# Editing a minibinder against a RibD domain protein

The target is a riboflavin biosynthesis protein RibD domain-containing protein from Actinomycetota.

Target sequence: MDAVDAPITLDRALTTTWGQGIGAEIMGRGKFGPQEGEWPDDGWRGWWGEEPPFRTPVVVLTHYAREPLHFDNGTSFHFMDATPKEALARAQELADGKDVRIGGGPSTIRQFLAADLVDFMHLVTVPITLGTGVLLWEGLDGIQDRFTVESTASASGLTHQFWNRATND

Starting binder: MTYEEIVSIALRLLKKRMPYDPIDREKVEEILANGAESLANAFGFRDEDGRLTLPQVIIRPRR

The two are predicted to dock like this:
């Protein structure tokens, strides 16, 4: 591969591993489904039909208990009323030595960042300006000091930031 | 950007993404030849400049 279109190749190199090494996920209830409060009897099973893309155990943060869901493709959903640390402990058991991904939404990611539990972030910024939307760092003043950040731009117009937990006190 | 620059950048950054795996030049070249772009399961945020940002957020095993 001697002559390669740099925009495609760099983005490929940096995002091919996006889902690799993930043994479990944590998500907020809002990412799992649209309803609030007690679970209805109608059996909402997530947005993804019978082949959810996770293929790992997934912890769903909610105040309302529910029996786990299991899918043939290896995805399972486990519902917990838990602090970030409690949810992480459960997710790490399920991950069996692999990484835990925080799948969102934005409120859930902020909770784990605020609890200082996150080790790594890969942020991909698209050259599209939004007039509204959830600000990434809302309520997280000083977050940049807890990470070392490396940034590179691809010719496609994407910017990739790799945030790693700072090791110095 | 040249092929060598891409390999150099990817090697540096992927070692940080997967710090417990043996990432070397051969692995990076395998990814470039056989890999595919993926942003699966990403959820979008707005950065400080108002631009769409897609995060991958990872907590590593404790050792």
């Amino acid at each position: 591969m001697d002559a390669v279109d740099a925009p495609i190749t760099l983005d490929r190199a940096l995002t091919t591993t996006w889902g690799q090494g993930i043994g479990a996920e944590i998500m907020g209830r809002g990412k799992f489904g649209p309803q609030e409060g007690e679970w209805p009897d109608d059996g909402w099973r997530g947005w993804w039909g019978e082949e959810p893309p996770f293929r790992t155990p997934v912890v769903v943060l909610t105040h309302y208990a529910r029996e786990p869901l299991h899918f043939d493709n290896g995805t399972s959903f486990h519902f917990m009323d838990a602090t970030p640390k409690e949810a992480l402990a459960r997710a790490q058991e399920l991950a069996d030595g692999k990484d835990v991904r925080i799948g969102g939404g934005p409120s859930t990611i902020r909770q784990f960042l605020a609890a200082d539990l996150v080790d790594f972030m890969h942020l991909v910024t698209v050259p599209i300006t939004l007039g509204t939307g959830v600000l990434l760092w809302e309520g997280l003043d000083g977050i940049q000091d807890r990470f070392t950040v490396e940034s590179t731009a691809s010719a496609s117009g994407l910017t990739h930031q790799f945030w790693n937990r700072a090791t110095n006190d | 950007m040249t092929y060598e620059e891409i390999v150099s950048i990817a090697l540096r950054l992927l070692k940080k993404r997967m710090p417990y795996d043996p990432i070397d030049r051969e692995k990076v070249e395998e990814i470039l030849a056989n890999g595919a772009e993926s942003l699966a399961n990403a959820f979008g945020f707005r950065d400080e400049d108002g631009r769409l940002t897609l995060p991958q957020v990872i907590i590593r095993p404790r050792r």

Every structure and outcome here is a computed prediction, unconfirmed by experiment.

## 1. A10V

A10, in the binder's first helix, only grazes target A13 and L14. Is A10V an upgrade?

Yes, a predicted upgrade. Valine rests against target A13, probably filling space that alanine leaves open. This mutant becomes the parent, the design that receives the next edits.

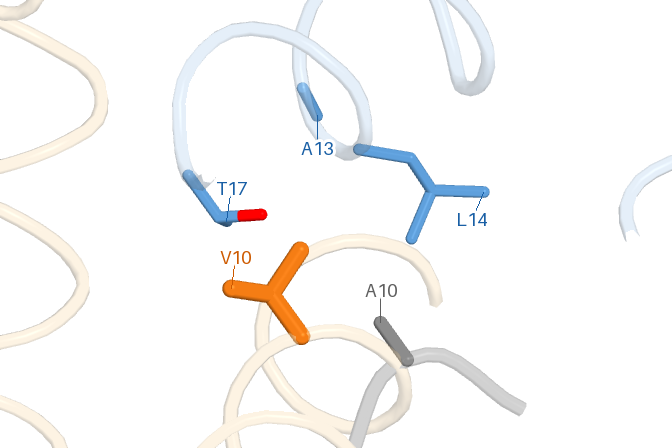
A10V near target A13, L14 and T17, with the old side chain gray, the new one orange and target residues blue. These views use one predicted model apiece and draw its polar contacts as dashes; some don't hold up in repeat predictions, and the text doesn't count them.

## 2. V10H+I58H+I59W

Binder V10 touches target A13. On the binder's second strand, I58 contacts target D99, R101 and F120, while I59 nestles among target L88, I102, F112 and L117. Does V10H+I58H+I59W hurt binding?

Yes, it badly hurts predicted binding. The mutant cannot be placed reliably on the target. Tryptophan may overfill the hydrophobic pocket, though either histidine could contribute.

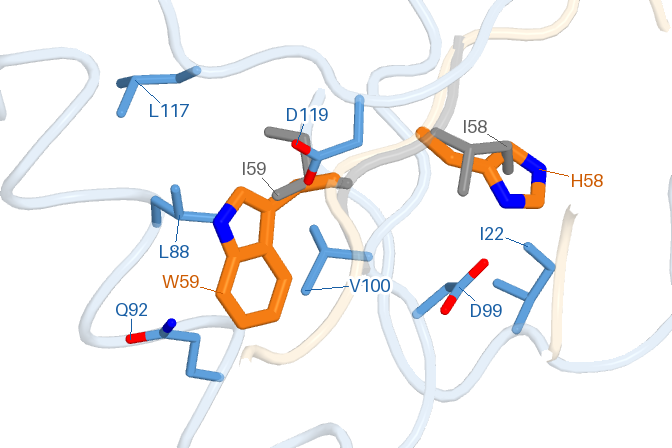
I58H and I59W near target L88, D99, V100 and L117.

## 3. I6A+R46W+V57A

In the binder, first-helix I6 touches target T9 and L10, first-strand R46 touches target L130 and L135, and second-strand V57 meets target I102, I109, V118 and M121. Say we engineer in I6A+R46W+V57A. Gain, loss, or no real change?

A large predicted loss. Binder A57 no longer reaches target I109 or V118, and A6 and W46 change packing partners. Lost hydrophobic contact is a plausible cause, with no single edit isolated.

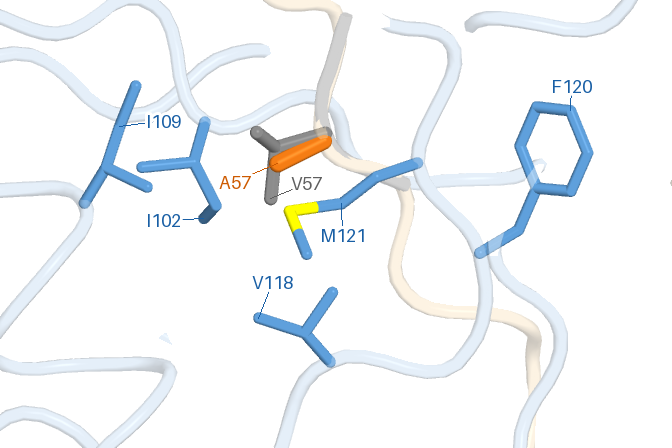
V57A among target I102, I109, V118 and M121.

## 4. E37D+F45Y+E48L

Binder loop residues E37 and E48 touch target W18 and W137 respectively, and first-strand F45 lies against target P106, I109 and L136. Does binding rise after E37D+F45Y+E48L?

No, predicted binding stays flat, and the parent is kept. Binder D37 hydrogen-bonds to target T15, Y45 retains only target L136, and L48 still touches target W137. Small gains and losses may cancel.

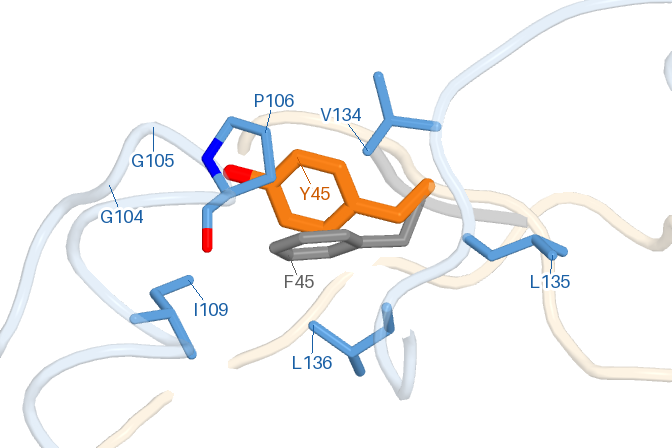
F45Y near target P106, I109 and L136.

## 5. R17F+R51I+Q56Y

R17, in the binder's first helix, forms a salt bridge with target D99, hydrogen-bonds to the target backbone at T17 and Q20, and touches target F120. Second-strand R51 and Q56 contact target T125 and W18 respectively. Would ordering R17F+R51I+Q56Y give a better binder?

No, it is predicted to be far worse. The binder shifts, with F17 against target T15 and W18. Its I51 keeps target T125, and Y56 lies against target W18, R101 and H122. Losing R17's polar bonds may unseat the helix, although the edits are not separated.

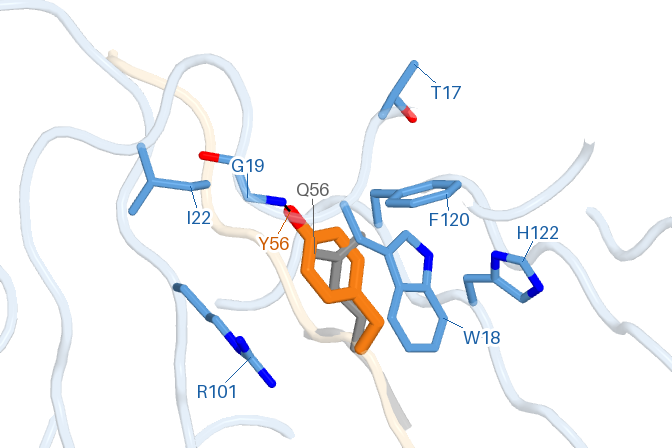
Q56Y near target W18, G19, R101 and H122.

## 6. L13Q+L54F+Q56E

Binder L13, in the first helix, touches target F120 and F162. On the second strand, L54 pairs backbones with target V124, and Q56 hydrogen-bonds to target W18's backbone. Weaker or stronger: the binder with L13Q+L54F+Q56E?

Stronger, as modelled, and it becomes the parent. Binder Q13 hydrogen-bonds to target E150, F54 reaches target V126, and E56 forms a salt bridge with target R101 and a hydrogen bond to target G19's backbone. Each plausibly suits its neighbors, but their shares of the gain are unknown.

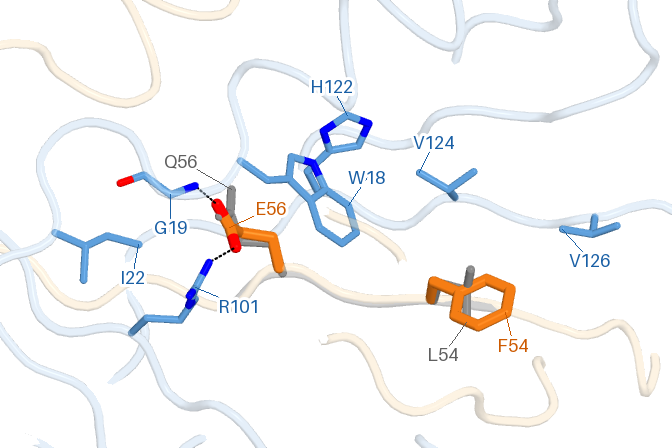
Q56E and L54F near target W18, G19, R101 and V126.

## 7. R17Y

Binder R17 still engages target D99, F120 and the Q20 backbone. Is R17Y an upgrade?

No, a large predicted downgrade. No dependable binding arrangement emerges. This lone edit shows that the position matters, probably because tyrosine cannot replace arginine's positive charge opposite target D99.

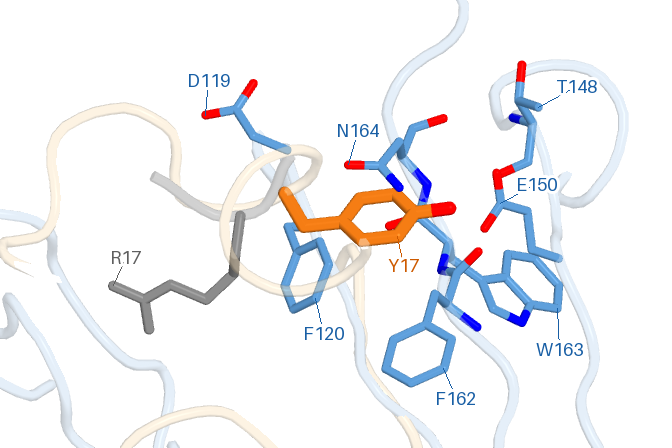
R17Y laid onto the parent's pose, near target F120, E150 and F162.

## 8. R17E+A42S+R60Y

Binder R17 pairs with target D99. In the binder's loops, A42 brushes target W18, and R60's backbone hydrogen-bonds to target Q92 and D119. Does R17E+A42S+R60Y hurt binding?

Yes, predicted binding suffers greatly. The binder shifts and its E17 finds no lasting partner, while S42 makes only faint contacts and Y60 keeps the backbone bonds. Reversing the charge opposite target D99 is the likeliest cause.

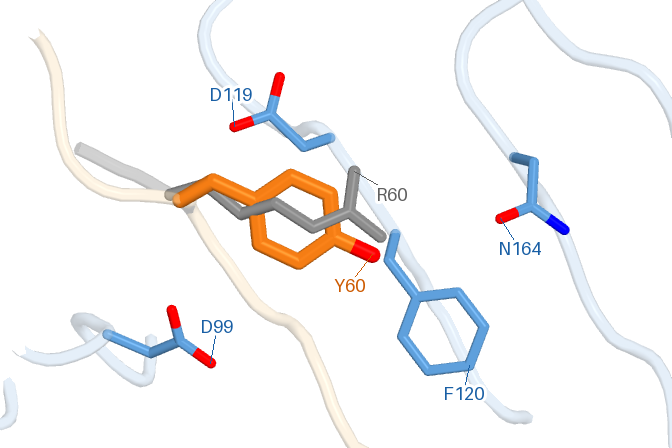
R60Y near target D99, D119 and F120.

## 9. Q13Y+D47Y+T53A

Binder Q13 hydrogen-bonds to target E150, first-strand D47 skims target T125 and L135, and second-strand T53 touches target L123 and hydrogen-bonds to T125. Say we introduce Q13Y+D47Y+T53A. Gain, loss, or no real change?

A predicted loss. Both hydrogen bonds disappear. Binder Y47 gains one to target Q161 and leans on target T125 and W137, apparently too little to compensate.

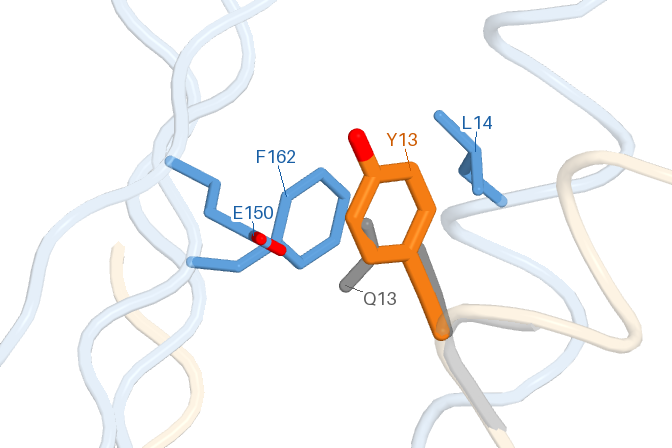
Q13Y near target L14, E150 and F162.

## 10. E37D

In this parent, binder loop residue E37 only brushes target T15 and T16. Does binding rise after E37D?

No, it stays flat in the prediction, so the parent stands. The shorter aspartate hydrogen-bonds to target T15, but binder N41 loses its backbone bond to target K31, perhaps an even trade.

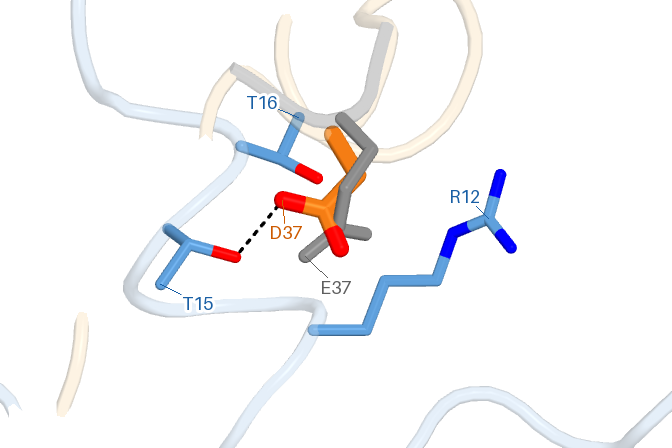
E37D near target R12, T15 and T16.

## 11. E37W+F43M+R60E

In the binder's loops, E37 grazes target T15 and T16, F43 rests on target P106, and R60's backbone bonds to target Q92 and D119. Would ordering E37W+F43M+R60E give a better binder?

No, a worse one is expected. Binder W37 finds no stable contact, and M43 trades target P106 for K31 and G105. Binder E60 loses the bond to target Q92 and brings negative charge beside target D119, so repulsion may contribute.

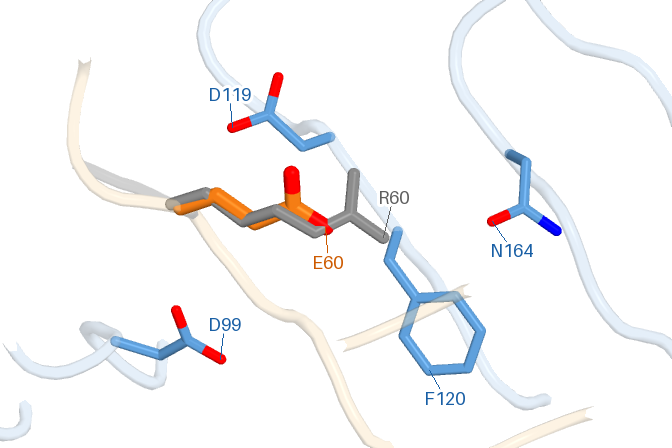
R60E near target D99, D119 and F120.

## 12. R17W+T53I+F54W

Binder R17 pairs with target D99, while second-strand T53 hydrogen-bonds to target T125 and F54 touches target V126. Weaker or stronger: the binder with R17W+T53I+F54W?

Far weaker, by prediction. Its placement is too uncertain to read contacts from. Losing arginine could suffice, as R17Y suggests, though isoleucine also lacks threonine's hydrogen-bonding hydroxyl.

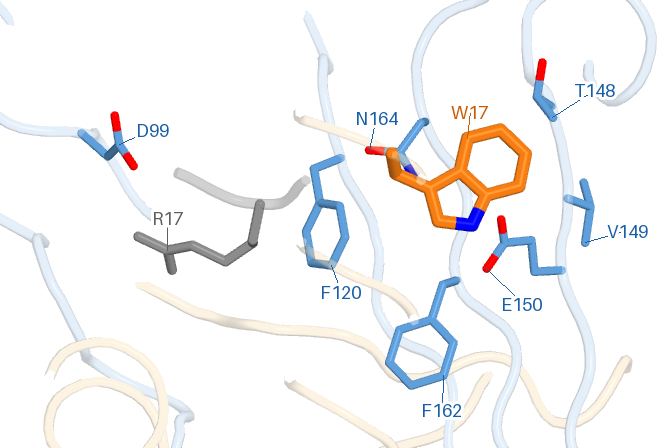
R17W laid onto the parent's pose, near target D99, F120 and E150.

## 13. R51L

R51, on the binder's second strand, lies against target T125. Is R51L an upgrade?

No, more of a predicted sidegrade, and it is not carried forward. Leucine keeps target T125 and adds P127 and T129. The extra contacts bring no clear benefit, suggesting that this side chain contributes little.

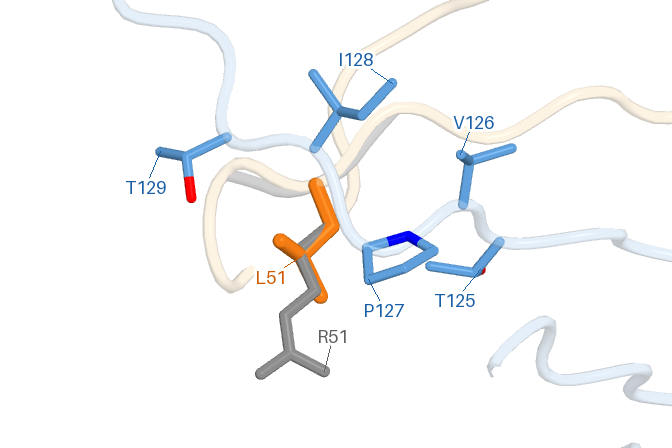
R51L near target T125, P127 and T129.

## 14. E37D+S38Q+R46P

Binder loop residue E37 skims target T15, and neighboring S38 hydrogen-bonds to T15's backbone. First-strand R46 lies along the target loop around L130, pairing backbones with target V134 and L136. Does E37D+S38Q+R46P hurt binding?

No, it helps predicted binding, and this mutant becomes the parent. Binder D37 touches target R12 and hydrogen-bonds to T15, with which binder Q38 pairs backbones. Binder P46 keeps target L130 and G133 but loses arginine's hydrogen bonds. E37D alone changes little, so the gain probably needs at least one other edit; proline may help by stiffening the chain.

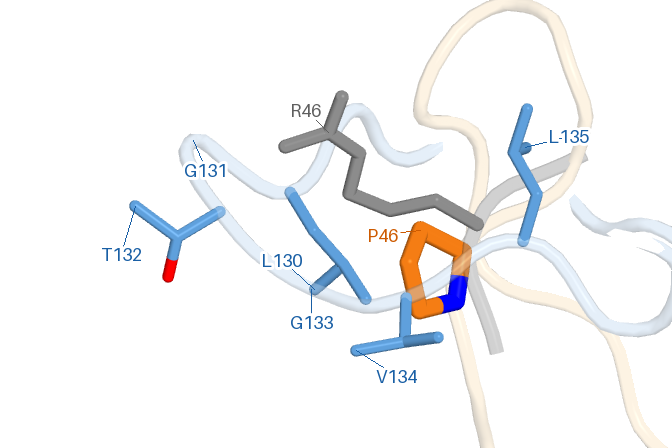
R46P near target L130, G133 and V134.

## 15. M1H+R17Q+P61K

At the binder's two ends, M1 touches target L10, and P61 touches target K98 and D99. Binder R17 holds its salt bridge to target D99. Say we engineer in M1H+R17Q+P61K. Gain, loss, or no real change?

A large computed loss. Binder H1 and Q17 have no persistent contacts, while K61 stays beside target K98 and D99. Neutral glutamine cannot form the salt bridge, a likely cause that fits every other R17 replacement.

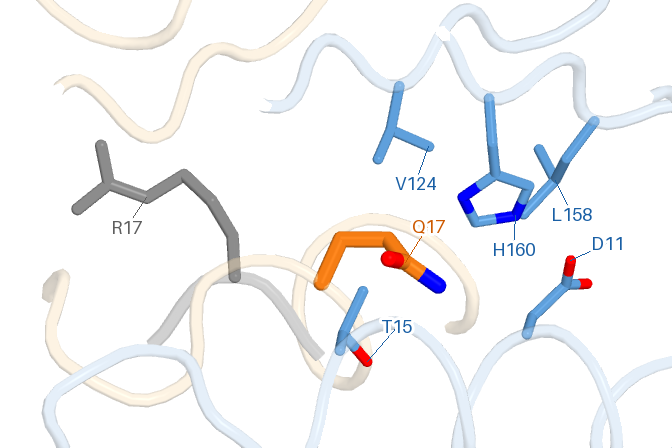
R17Q with the parent laid onto the new pose, near target D11, T15 and L158.

## 16. I6V+L14G+P55L

In the binder's first helix, I6 contacts target T9 and L10, and binder L14 just reaches target T17. Second-strand P55 touches target I109. Does binding rise after I6V+L14G+P55L?

No, predicted binding falls sharply. Binder L55 adds target M121 and L123, but binder positions 1, 6 and 9 all lose target L10. Glycine may destabilize the helix while valine shortens its reach, though neither is tested alone.

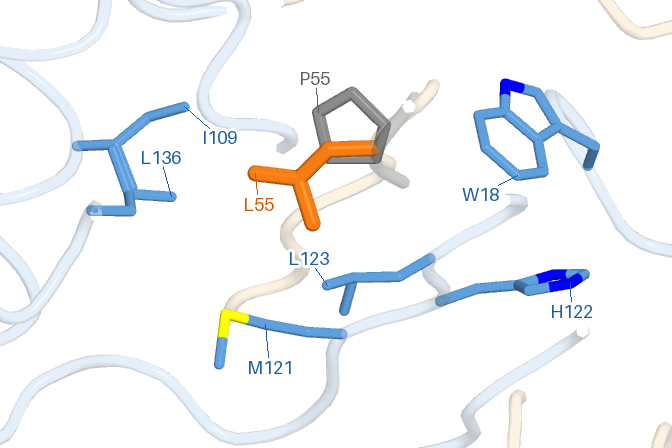
P55L near target I109, M121 and L123.

## 17. A33E

A33, in the binder's second helix, makes no lasting target contact. Would ordering A33E give a better binder?

No, an equivalent one is predicted, and the parent stays. Glutamate finds no partner either, presumably because it faces solvent.

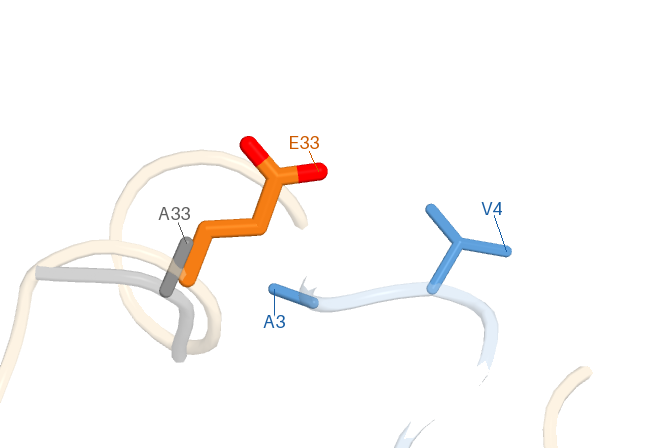
A33E with target A3 and V4.

## 18. E5F+F45P+F54D

Binder E5, in the first helix, grazes target M1. On the binder's strands, F45 contacts target P106 and L136, and F54 contacts target W18 and V126 while pairing backbones with V124. Weaker or stronger: the binder with E5F+F45P+F54D?

Weaker, as modelled. Binder F5 and P45 make no stable contacts, and D54 trades its position's packing and backbone pairing for a salt bridge with target K31. That bridge probably cannot repay the loss of two aromatic rings from the interface.

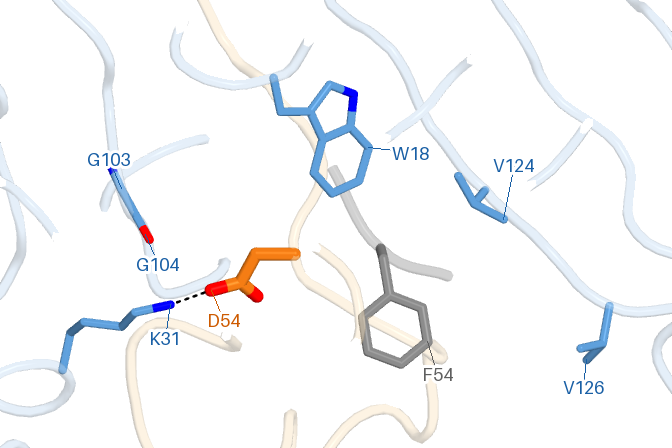
F54D near target W18, K31, V124 and V126.

## What this target wants from a binder

The best design is mutant 14, carrying A10V+L13Q+E37D+S38Q+R46P+L54F+Q56E. It is predicted to bind far better than the starting binder, with a confidently modelled interface.

Final binder: MTYEEIVSIVLRQLKKRMPYDPIDREKVEEILANGADQLANAFGFPDEDGRLTFPEVIIRPRR

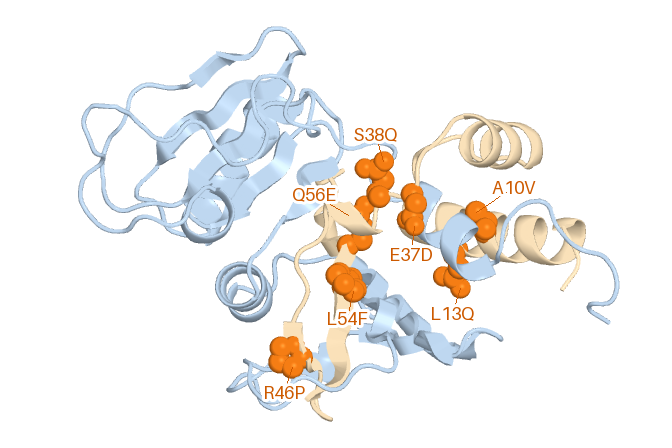
The final complex, with the target pale blue, the binder pale orange and side chains that differ from the start as orange spheres.

The predictions favor a binder strand, positions 50 to 59, that pairs with the target's backbone and presents hydrophobic side chains: aromatic F54, and branched V57, I58 and I59. They also favor arginine at binder position 17, opposite target D99, since every mutant lacking it fares far worse.

Around this core, they favor aliphatic binder I6 and V10 against the target helix spanning L10 to L14, and a ring at binder position 45. Favored polar pairings are binder Q13 with target E150, binder T53 with target T125, and binder E56 with target R101. Binder Q38 and P46 also accompany a gain. Only V10 and R17 have their advantage shown by single edits; the rest is inferred from combinations and contacts.

Binder positions 33, 37 and 51 tolerate the single edits tried. The predictions argue most clearly against replacing binder R17. More tentatively, they disfavor a bulky ring at binder position 59, smaller side chains at 6 or 57, glycine in the first helix, and acidic residues at 54 or 60.